# Swapping side chains on a nanobody against a HepT-like protein

The target is a HepT-like domain-containing protein from Microcystis, possibly just one domain of it: MTNLSIQDRINQELNKIFQALQQLEIFLRELSHQSNVMYQNALINSIALNLHGVYTGIERIFEAIAKKIDQRFPTGDKWHRDLLEQMSVDIPRVRKAVITEETRLILDELRRFRQIED

The starting binder is a 126-residue nanobody: EVQLQASGGGLVQAGGSLRLSCAASGRTVSTLNMAWFRQAPGKEREFVTAITWFFGVTSYTDSVKGRFTISRDNAKNTVYLEMNSLKPEDTAVYYCATYKDRSLNFQLNAGDYDYWGQGTQVTVSS

Predicted structure:
């Protein structure tokens, strides 16, 4: 018996994302009060690491949706960007858009920050 | 490439204020780590302050904390240095600088900077 439902997979990734967001809030608050450059650099690096983790978690959720629900996964060099576009559109008789266009644009900026892909 | 133009220096009485400007061209300041350095007669260039492209984080050398403020205006593609409560010890030629790499972190050594503006003289009389 397997219990790796798409719902279980999504919930696991959401928990990881939530933990990374909590860390981001802590580090951003600490950064706003810190004046020592060595600690500032350490906090900046920790923030960047957690932002990459948030984006990675979101992308894994979108991969699960694309594979298990849409049964279509983008291929080619720009698949990361294409996956975001796929999540932003309705698929008739399958599902409504997962994210708004506004959210897609924000995630595209985070994707570009994490990697240099165009 | 990046070109930098520093301006706004002058003569001011101790306790006074000045605002320096560093206009950038070639790249937008929102993508640059920008710093101010200063050089007093007979001394090496020393780090004063910087602002990172990542989140606009600022850092200051101890001797200017609370008196100097670095900021950036993306619309004018310019970085500013507001200098308040000026002291004779602040007398120096001030330079703005940046580097090509998109490092997330502050760089404190002048040798890490690739592009420099011309200096602008700040003189604080006692």
């Amino acid at each position: 018996m397997t219990n790796l439902s798409i719902q279980d997979r999504i919930n696991q990734e959401l928990n990881k994302i939530f933990q990374a967001l909590q860390q981001l809030e802590i580090f951003l608050r600490e950064l706003s009060h810190q004046s020592n450059v060595m600690y500032q650099n350490a906090l900046i690096n920790s923030i960047a690491l957690n932002l990459h983790g948030v984006y990675t978690g979101i992308e894994r959720i979108f991969e699960a949706i694309a594979k298990k629900i849409d049964q279509r996964f983008p291929t080619g060099d720009k698949w990361h960007r294409d996956l975001l576009e796929q999540m932003s559109v309705d698929i008739p008789r399958v599902r409504k858009a997962v994210i708004t266009e506004e959210t897609r644009l924000i995630l595209d900026e985070l994707r570009r920050f994490r990697q240099i892909e165009d | 490439e990046v070109q930098l133009q520093a301006s706004g220096g002058g003569l001011v009485q101790a306790g006074g204020s000045l605002r320096l400007s560093c206009a950038a061209s070639g790249r937008t300041v929102s993508t640059l780590n920008m710093a101010w350095f200063r050089q007093a007669p007979g001394k090496e260039r020393e780090f004063v302050t910087a602002i990172t492209w990542f989140f606009g984080v600022t850092s200051y050398t101890d001797s200017v904390k609370g008196r100097f403020t670095i900021s950036r205006d993306n619309a004018k593609n310019t970085v500013y240095l507001e200098m308040n409560s000026l002291k004779p010890e602040d007398t120096a030629v001030y330079y703005c600088a940046t580097y090509k790499d998109r490092s997330l972190n502050f760089q404190l050594n002048a040798g890490d900077y690739d592009y420099w503006g011309q200096g602008t003289q700040v003189t604080v009389s006692s």

The site is a largely helical surface with two kinds of chemistry. The target's Ile44, Ile47, Ala48, Leu51 and Phe113 form a hydrophobic patch, which the nanobody covers with Trp53, Phe54 and Phe55 from its CDR2 loop. Alongside are the target's polar Gln40, Asn41 and Asn45. The binder's Ser59 and the backbone of its Thr58 hydrogen bond to Gln40, while Asn105 and the backbone of Phe106, both in CDR3, supply the hydrogen bonds to the asparagines.

Residues are numbered sequentially along each chain, without an antibody numbering scheme. Every structure here is a computed model and every outcome a prediction, with nothing measured. A script picks the swaps, and each design is built on and compared with the best one so far, called the baseline.

1. Phenylalanine 55 to tryptophan and serine 59 to aspartate, both in CDR2, are predicted to destabilize the complex severely. In the baseline, Phe55 lies against the target's Ile47 and Leu51, and Ser59 hydrogen bonds to its Gln40. The variant has no reliable placement, so there are no new contacts to read. A bulkier ring may crowd the patch, or a charge may be a poor substitute for the serine hydroxyl. The starting design remains the baseline.

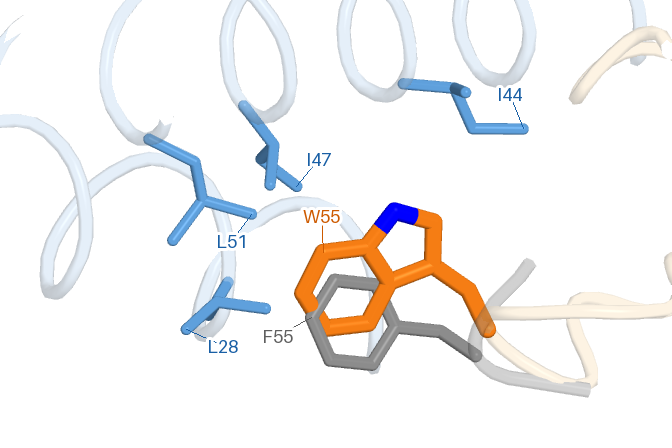
Phenylalanine 55 to tryptophan, overlaid on the earlier pose near Leu28, Ile44, Ile47 and Leu51, with the old side chain gray, the new one orange and target residues blue. These views use one predicted model apiece and draw its polar contacts as dashes; the discussion ignores those that don't recur across predictions.

2. With phenylalanine 54 to methionine in CDR2 and leucine 104 to tyrosine in CDR3, predicted binding is weaker. Phe54 spans the target's Ile44, Ile47, Ala48, Leu51 and Phe113, whereas Met54 holds on to only Leu51 and Phe113. Tyr104 sits more firmly against Ala48 and Phe113 than the leucine does, but the neighboring Asn105 loses its hydrogen bonds to the target's Asn41. A slim, flexible chain probably covers this patch less well than a flat ring. Neither swap is kept.

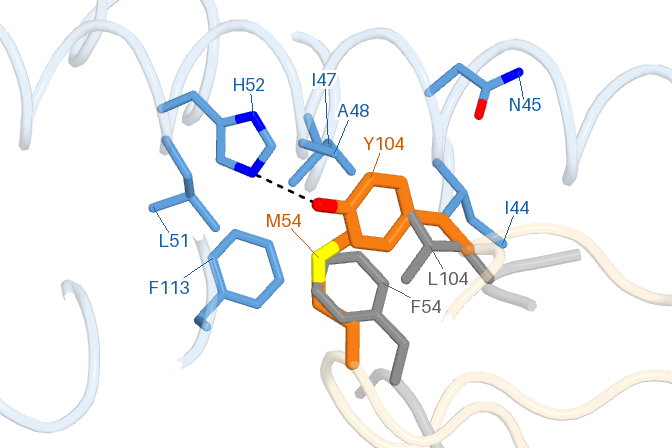
Phenylalanine 54 to methionine and leucine 104 to tyrosine, with the target's Ile44, Ile47, Ala48, Leu51 and Phe113.

3. Valine 29 to isoleucine and threonine 31 to asparagine, in CDR1, leave predicted binding about where it was. Neither position makes lasting contact with the target before or after, which likely explains the indifference. Elsewhere, the binder's Phe55 picks up the target's Leu28 without evident benefit. The baseline stays.

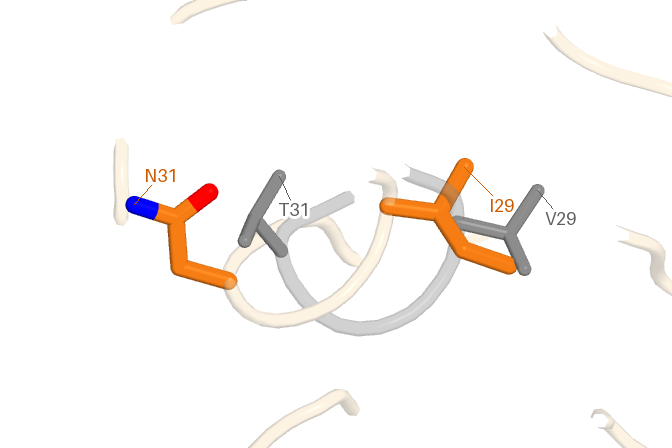
Valine 29 to isoleucine and threonine 31 to asparagine, with no target residue close enough to be drawn.

4. Tryptophan 53 to histidine in CDR2, paired with asparagine 105 to histidine in CDR3, is expected to hurt. In the baseline, Trp53 leans on the target's Phe113, and Asn105 hydrogen bonds to its Asn41 and Asn45. The model cannot place the variant with confidence. Histidine offers less hydrophobic surface than tryptophan and arranges its donors and acceptors differently from asparagine, so either swap could be responsible. Both are dropped.

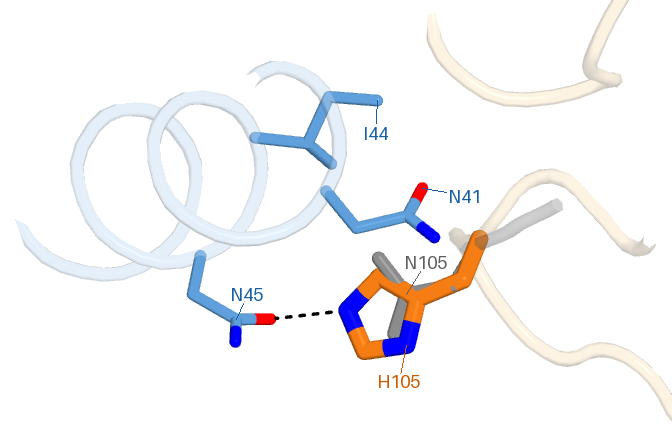
Asparagine 105 to histidine beside the target's Asn41, Ile44 and Asn45.

5. Serine 59 to alanine in CDR2 and phenylalanine 106 to tyrosine in CDR3 make predicted binding much weaker. One swap removes a hydroxyl, the one that bonds to the target's Gln40. The other adds a hydroxyl to a ring nestled among the target's Val37, Gln40, Asn41 and Ile44, where there may be little room for it. No dependable pose emerges to show which matters more, and the baseline is unchanged.

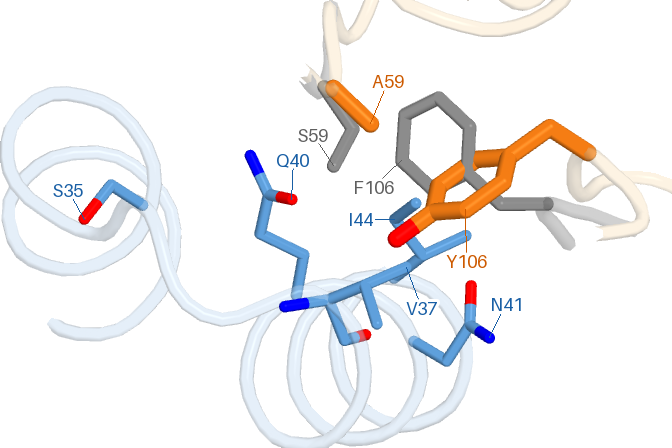
Phenylalanine 106 to tyrosine and serine 59 to alanine, overlaid on the earlier pose near the target's Ser35, Val37, Gln40, Asn41 and Ile44.

6. Valine 57 to glycine in CDR2 and leucine 104 to phenylalanine in CDR3 are expected to hurt badly. Val57 ordinarily rests on the target's Leu31 and Ile44, and Leu104 grazes its Ile44, Ala48 and Phe113. The variant's position on the target is uncertain. Glycine removes a side chain and may loosen the loop, while the new ring could be awkward between the target's side chains. The pair is discarded.

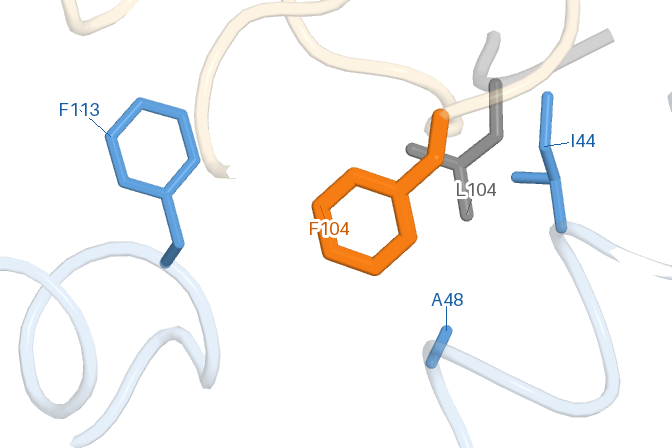
Leucine 104 to phenylalanine near the target's Ile44, Ala48 and Phe113.

7. Combining serine 59 to leucine in CDR2 with asparagine 105 to threonine in CDR3 is predicted to destabilize the complex greatly. Both original side chains hydrogen bond to the target's polar stretch. Leucine cannot do so with Gln40, and threonine may be too short to bridge Asn41 and Asn45. As with the earlier Ser59 replacements, the model finds no convincing pose, which suggests that the serine matters, although a second swap accompanies it every time. Nothing carries forward.

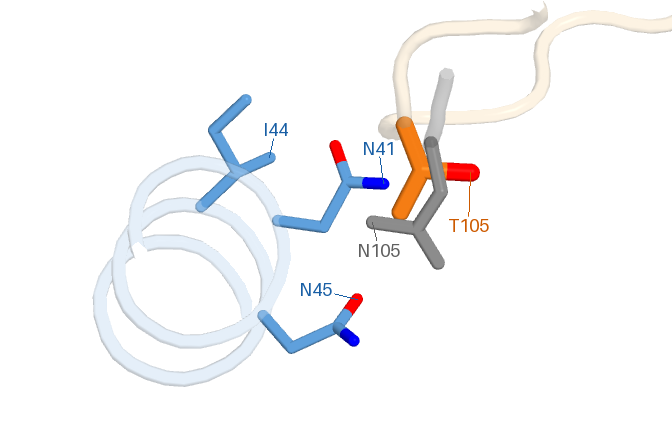
Asparagine 105 to threonine beside the target's Asn41, Ile44 and Asn45.

8. With threonine 52 to leucine in CDR2 and leucine 104 to isoleucine in CDR3, predicted binding is stronger. Thr52 has no steady contact, but Leu52 brushes the target's Ile44. Ile104 settles firmly against that same residue, which Leu104 only grazes, while the binder's Val57 lets go of it. Isoleucine branches closer to the backbone than leucine and may present its hydrophobic surface better here, though the gain belongs to the pair. This design becomes the baseline.

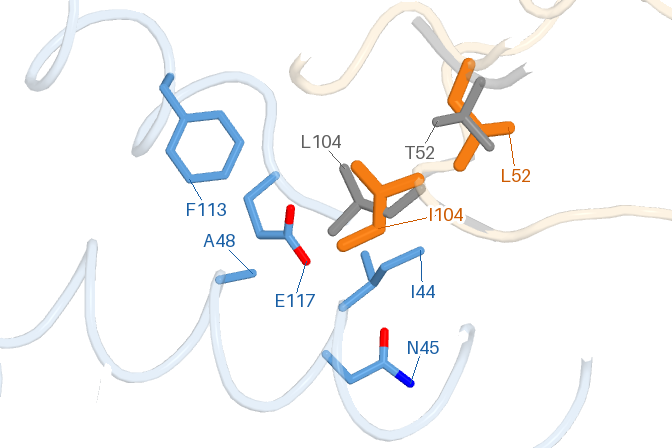
Leucine 104 to isoleucine and threonine 52 to leucine, with the target's Ile44, Asn45, Ala48, Phe113 and Glu117.

9. Phenylalanine 54 to tyrosine in CDR2 and leucine 108 to tyrosine in CDR3 weaken predicted binding sharply. In the baseline, Phe54 fills the middle of the hydrophobic patch and Leu108 meets the target's Val37. The variant cannot be positioned reliably. The patch offers a hydroxyl few obvious partners, and a large ring may be too much beside Val37. Design 8 remains the baseline.

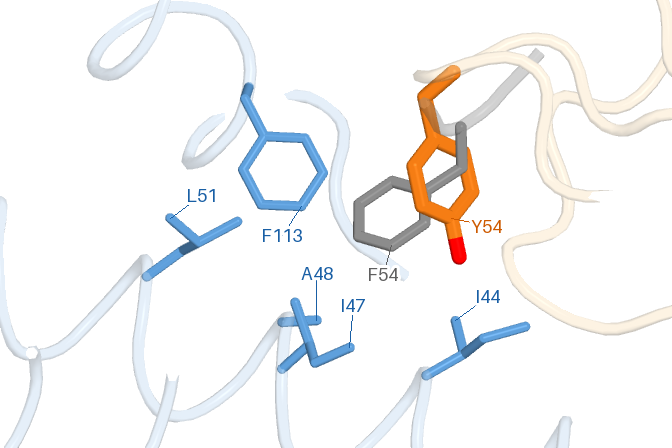
Phenylalanine 54 to tyrosine, overlaid on the earlier pose among the target's Ile44, Ile47, Ala48, Leu51 and Phe113.

10. Valine 57 to alanine in CDR2, together with aspartate 112 to glutamate in CDR3, is predicted to stabilize the complex. Ala57 gives up the valine's contact with the target's Leu31 and only skims Ile44. The binder's Phe55 takes over Leu31 and leaves Leu51, perhaps using the freed space. Position 112 has no steady target contact with either side chain. Hydrogen bonds are also lost, from the binder's framework Lys65 to the target's Ser35 backbone and from Asn105 to Asn41, so the contacts do not readily explain the gain. Both swaps join the baseline.

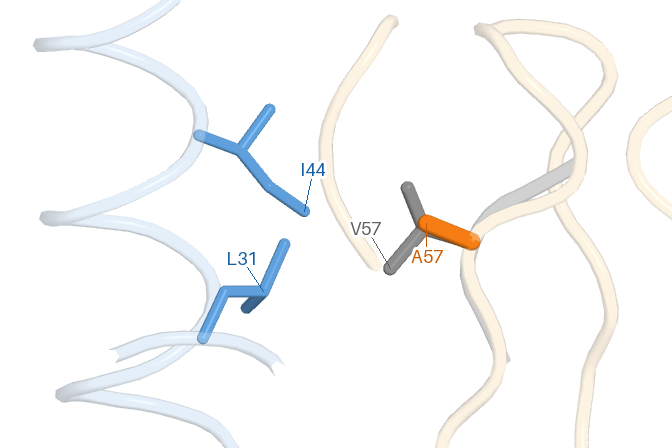
Valine 57 to alanine near the target's Leu31 and Ile44.

11. Isoleucine 104 to phenylalanine and asparagine 105 to glutamine, neighbors in CDR3, are expected to hurt. Phe104 abandons the target's Ile44 for Ala48, Phe113 and Glu117. The longer Gln105 keeps the hydrogen bond to Asn45 and adds bonds to Asn41. The binder's Lys65 also bonds to the target's Ser35, and its Arg102 reaches Ile116. Losing the fit against Ile44 may outweigh all this, a reminder that a busier interface need not be a better one. The baseline holds.

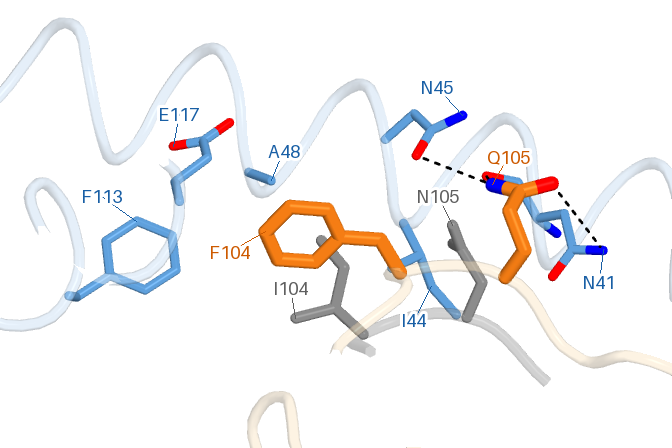
Isoleucine 104 to phenylalanine and asparagine 105 to glutamine, with the target's Asn41, Ile44, Asn45, Ala48, Phe113 and Glu117.

12. Predicted binding is weaker with phenylalanine 54 to tyrosine in CDR2 and asparagine 105 to serine in CDR3. Tyr54 retains the target's Ile44 and Ala48 but loses Ile47, Leu51 and Phe113, as if its hydroxyl keeps the ring from seating fully. The shorter Ser105 still touches Asn41 but no longer bonds to Asn45. The binder's Phe106 regains the target's Val37, apparently too little to compensate. Neither swap is adopted.

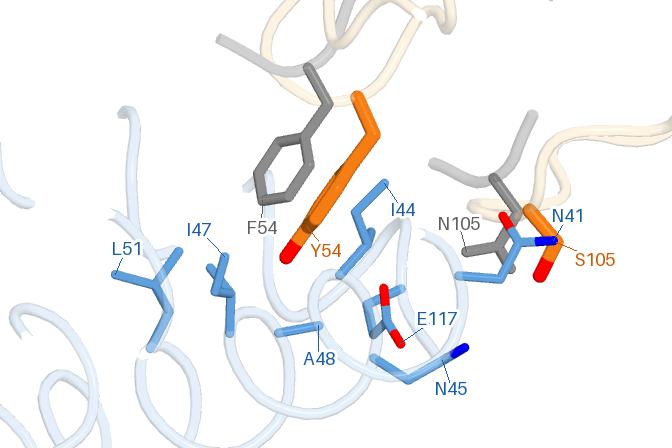
Phenylalanine 54 to tyrosine and asparagine 105 to serine, with the target's Asn41, Ile44, Asn45, Ile47, Ala48 and Leu51.

13. Asparagine 105 to serine and phenylalanine 106 to glutamate, both in CDR3, are predicted to destabilize the complex severely. The baseline's Asn105 bonds to the target's Asn45, and Phe106 lies along its Gln40, Asn41 and Ile44. No trustworthy pose remains. Design 12 keeps a pose with Ser105, so suspicion leans toward the glutamate, which replaces a broad nonpolar ring with a charge that is costly to bury. The baseline is still design 10.

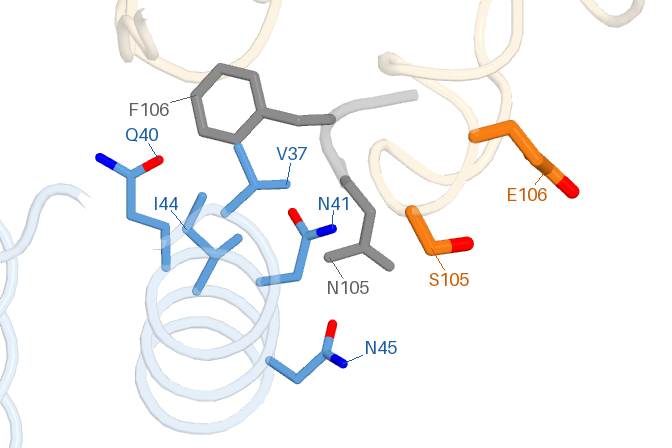
Asparagine 105 to serine and phenylalanine 106 to glutamate, overlaid on the earlier pose near the target's Val37, Gln40, Asn41, Ile44 and Asn45.

14. Phenylalanine 54 to leucine in CDR2 with asparagine 105 to serine in CDR3 gives much weaker predicted binding. Of the whole patch that Phe54 covers, Leu54 only brushes the target's Ile44, and Ser105 makes glancing contact with Asn41 and Asn45. The binder's Phe55 moves from the target's Leu31 to Leu51. This design differs from design 12 only at position 54, so in this setting leucine fares worse than tyrosine. Being hydrophobic seems insufficient without the reach of a ring. Both swaps are set aside.

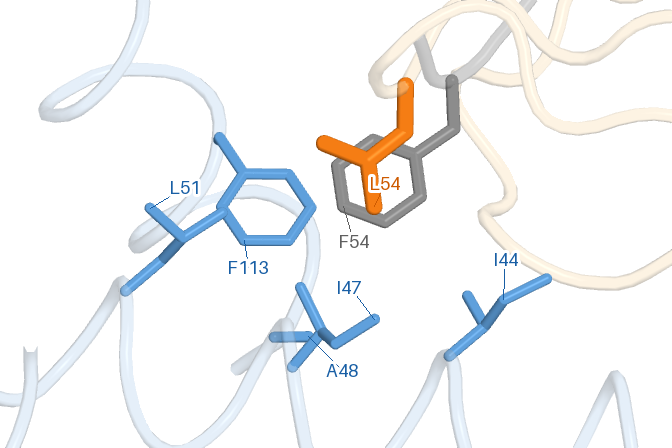
Phenylalanine 54 to leucine among the target's Ile44, Ile47, Ala48, Leu51 and Phe113.

15. Isoleucine 104 to phenylalanine and leucine 108 to tryptophan, in CDR3, are expected to hurt a great deal. Phe104 again trades the target's Ile44 for Ala48 and Phe113, while Trp108 keeps Val37 and extends to Met38. The whole nanobody shifts, and its Phe55 loses the target's Leu28 and Leu31. The added bulk plausibly levers it out of its earlier fit. The baseline does not change.

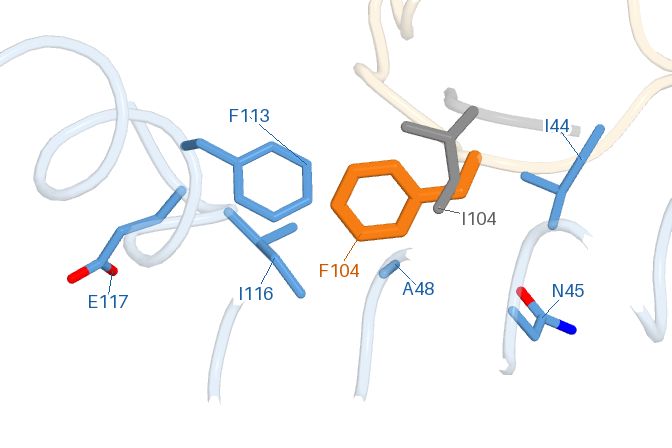
Isoleucine 104 to phenylalanine near the target's Ile44, Ala48, Phe113 and Glu117.

16. Alanine 57 to phenylalanine in CDR2 and asparagine 105 to leucine in CDR3 make little difference to predicted binding. Phe57 reaches the target's Leu28, Leu31, Ile44 and Ile47, far beyond the alanine. But the binder's Phe55 gives up Leu28, Leu31 and Ile47 and turns to Leu51, so the two rings appear to compete for one surface. Leu105 exchanges the hydrogen bond to Asn45 for close contact along Asn41, Ile44 and Asn45. Gains and losses may simply cancel, and design 10 stays the baseline.

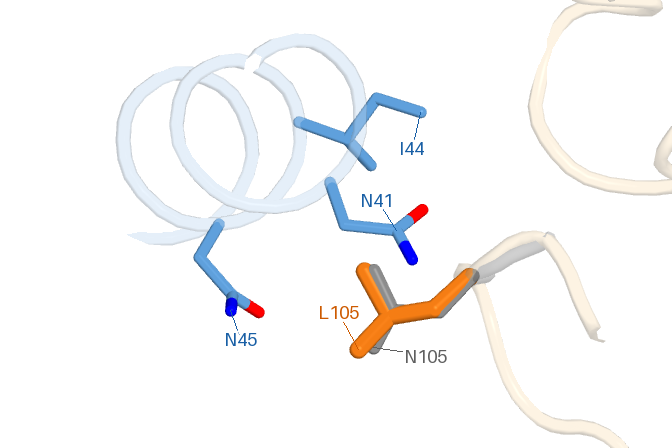
Asparagine 105 to leucine beside the target's Asn41, Ile44 and Asn45.

17. With asparagine 105 to phenylalanine and phenylalanine 106 to tyrosine in CDR3, predicted binding is far weaker. Phe105 lies along the target's Asn41, Ile44 and Asn45 and cannot hydrogen bond to Asn45. Tyr106 preserves the old ring's contacts and the backbone bond to Asn41, and adds Val37. These contacts do not explain so large a drop, since Leu105 loses the same hydrogen bond in design 16 with little net effect. Crowding or a poorly accommodated hydroxyl is possible. The swaps are dropped.

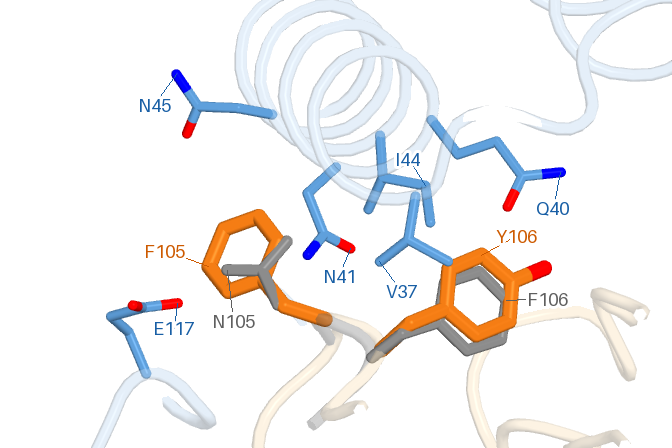
Phenylalanine 106 to tyrosine and asparagine 105 to phenylalanine, with the target's Val37, Gln40, Asn41, Ile44 and Asn45.

18. Phenylalanine 55 to leucine in CDR2 and leucine 108 to threonine in CDR3 are expected to help. Leu55 keeps the target's Leu28 and Ile47 while releasing Leu31, and Thr108 still rests on Val37. Elsewhere, the binder's Lys65 regains its hydrogen bond to the target's Ser35 backbone, and Arg102 meets Ile116. Those additions also appear in design 11, so they cannot be the whole explanation. Smaller side chains at these two positions may let the nanobody sit more comfortably. Both swaps are kept.

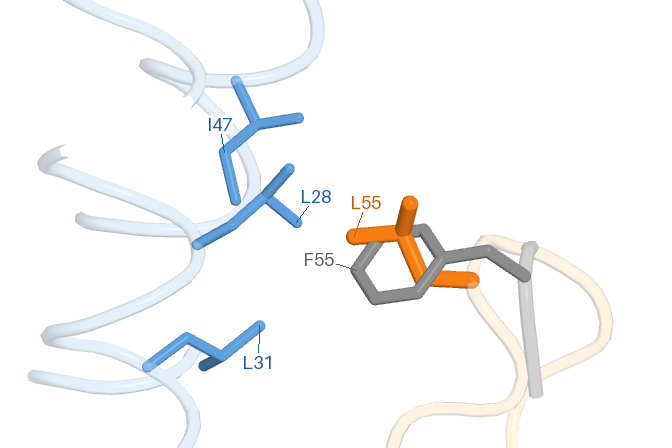
Phenylalanine 55 to leucine near the target's Leu28, Leu31 and Ile47.

Design 18 is the best overall, with a confidently modeled interface and predicted binding far stronger than the start. It carries Leu52, Leu55, Ala57, Ile104, Thr108 and Glu112.

Its sequence is: EVQLQASGGGLVQAGGSLRLSCAASGRTVSTLNMAWFRQAPGKEREFVTAILWFLGATSYTDSVKGRFTISRDNAKNTVYLEMNSLKPEDTAVYYCATYKDRSINFQTNAGEYDYWGQGTQVTVSS

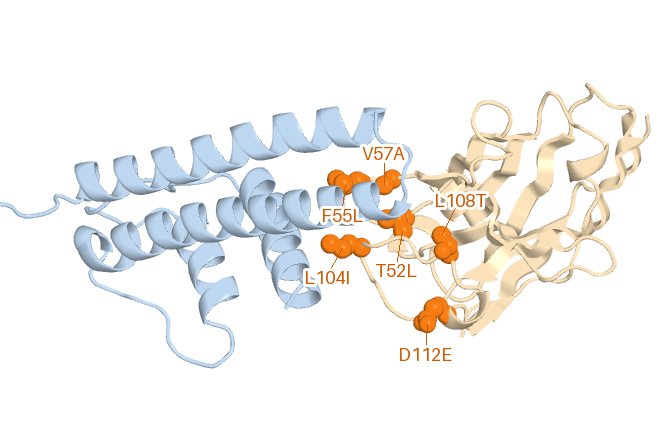
The final complex, with the target pale blue, the binder pale orange and the side chains that differ from the start shown as orange spheres.

## What this target wants

Because the swaps come in pairs, most preferences at single positions are inferences. The predictions favor two aromatic anchors on the binder: Phe54 across the target's Ile44, Ile47, Ala48, Leu51 and Phe113, and Phe106 along its Val37, Gln40, Asn41 and Ile44. Every design replacing either one fares worse, even with tyrosine. Trp53 supports them by covering the target's Phe113.

On the polar side, the predictions favor keeping the binder's Ser59 and Thr58 backbone bonded to the target's Gln40, and Asn105 bonded to its Asn41 and Asn45. Position 105 has some latitude, since a design with leucine there breaks even, but no design that replaces the asparagine comes out ahead.

Around the anchors, they favor modest side chains: leucine at 52 and isoleucine at 104 by the target's Ile44, leucine at 55 against Leu28 and Ile47, alanine at 57, and threonine at 108 on Val37. They argue against aromatic rings at 104 or 108, tryptophan at 55, glycine at 57, and a negative charge at 59 or 106. In these models, extra bulk often adds contacts without adding predicted stability.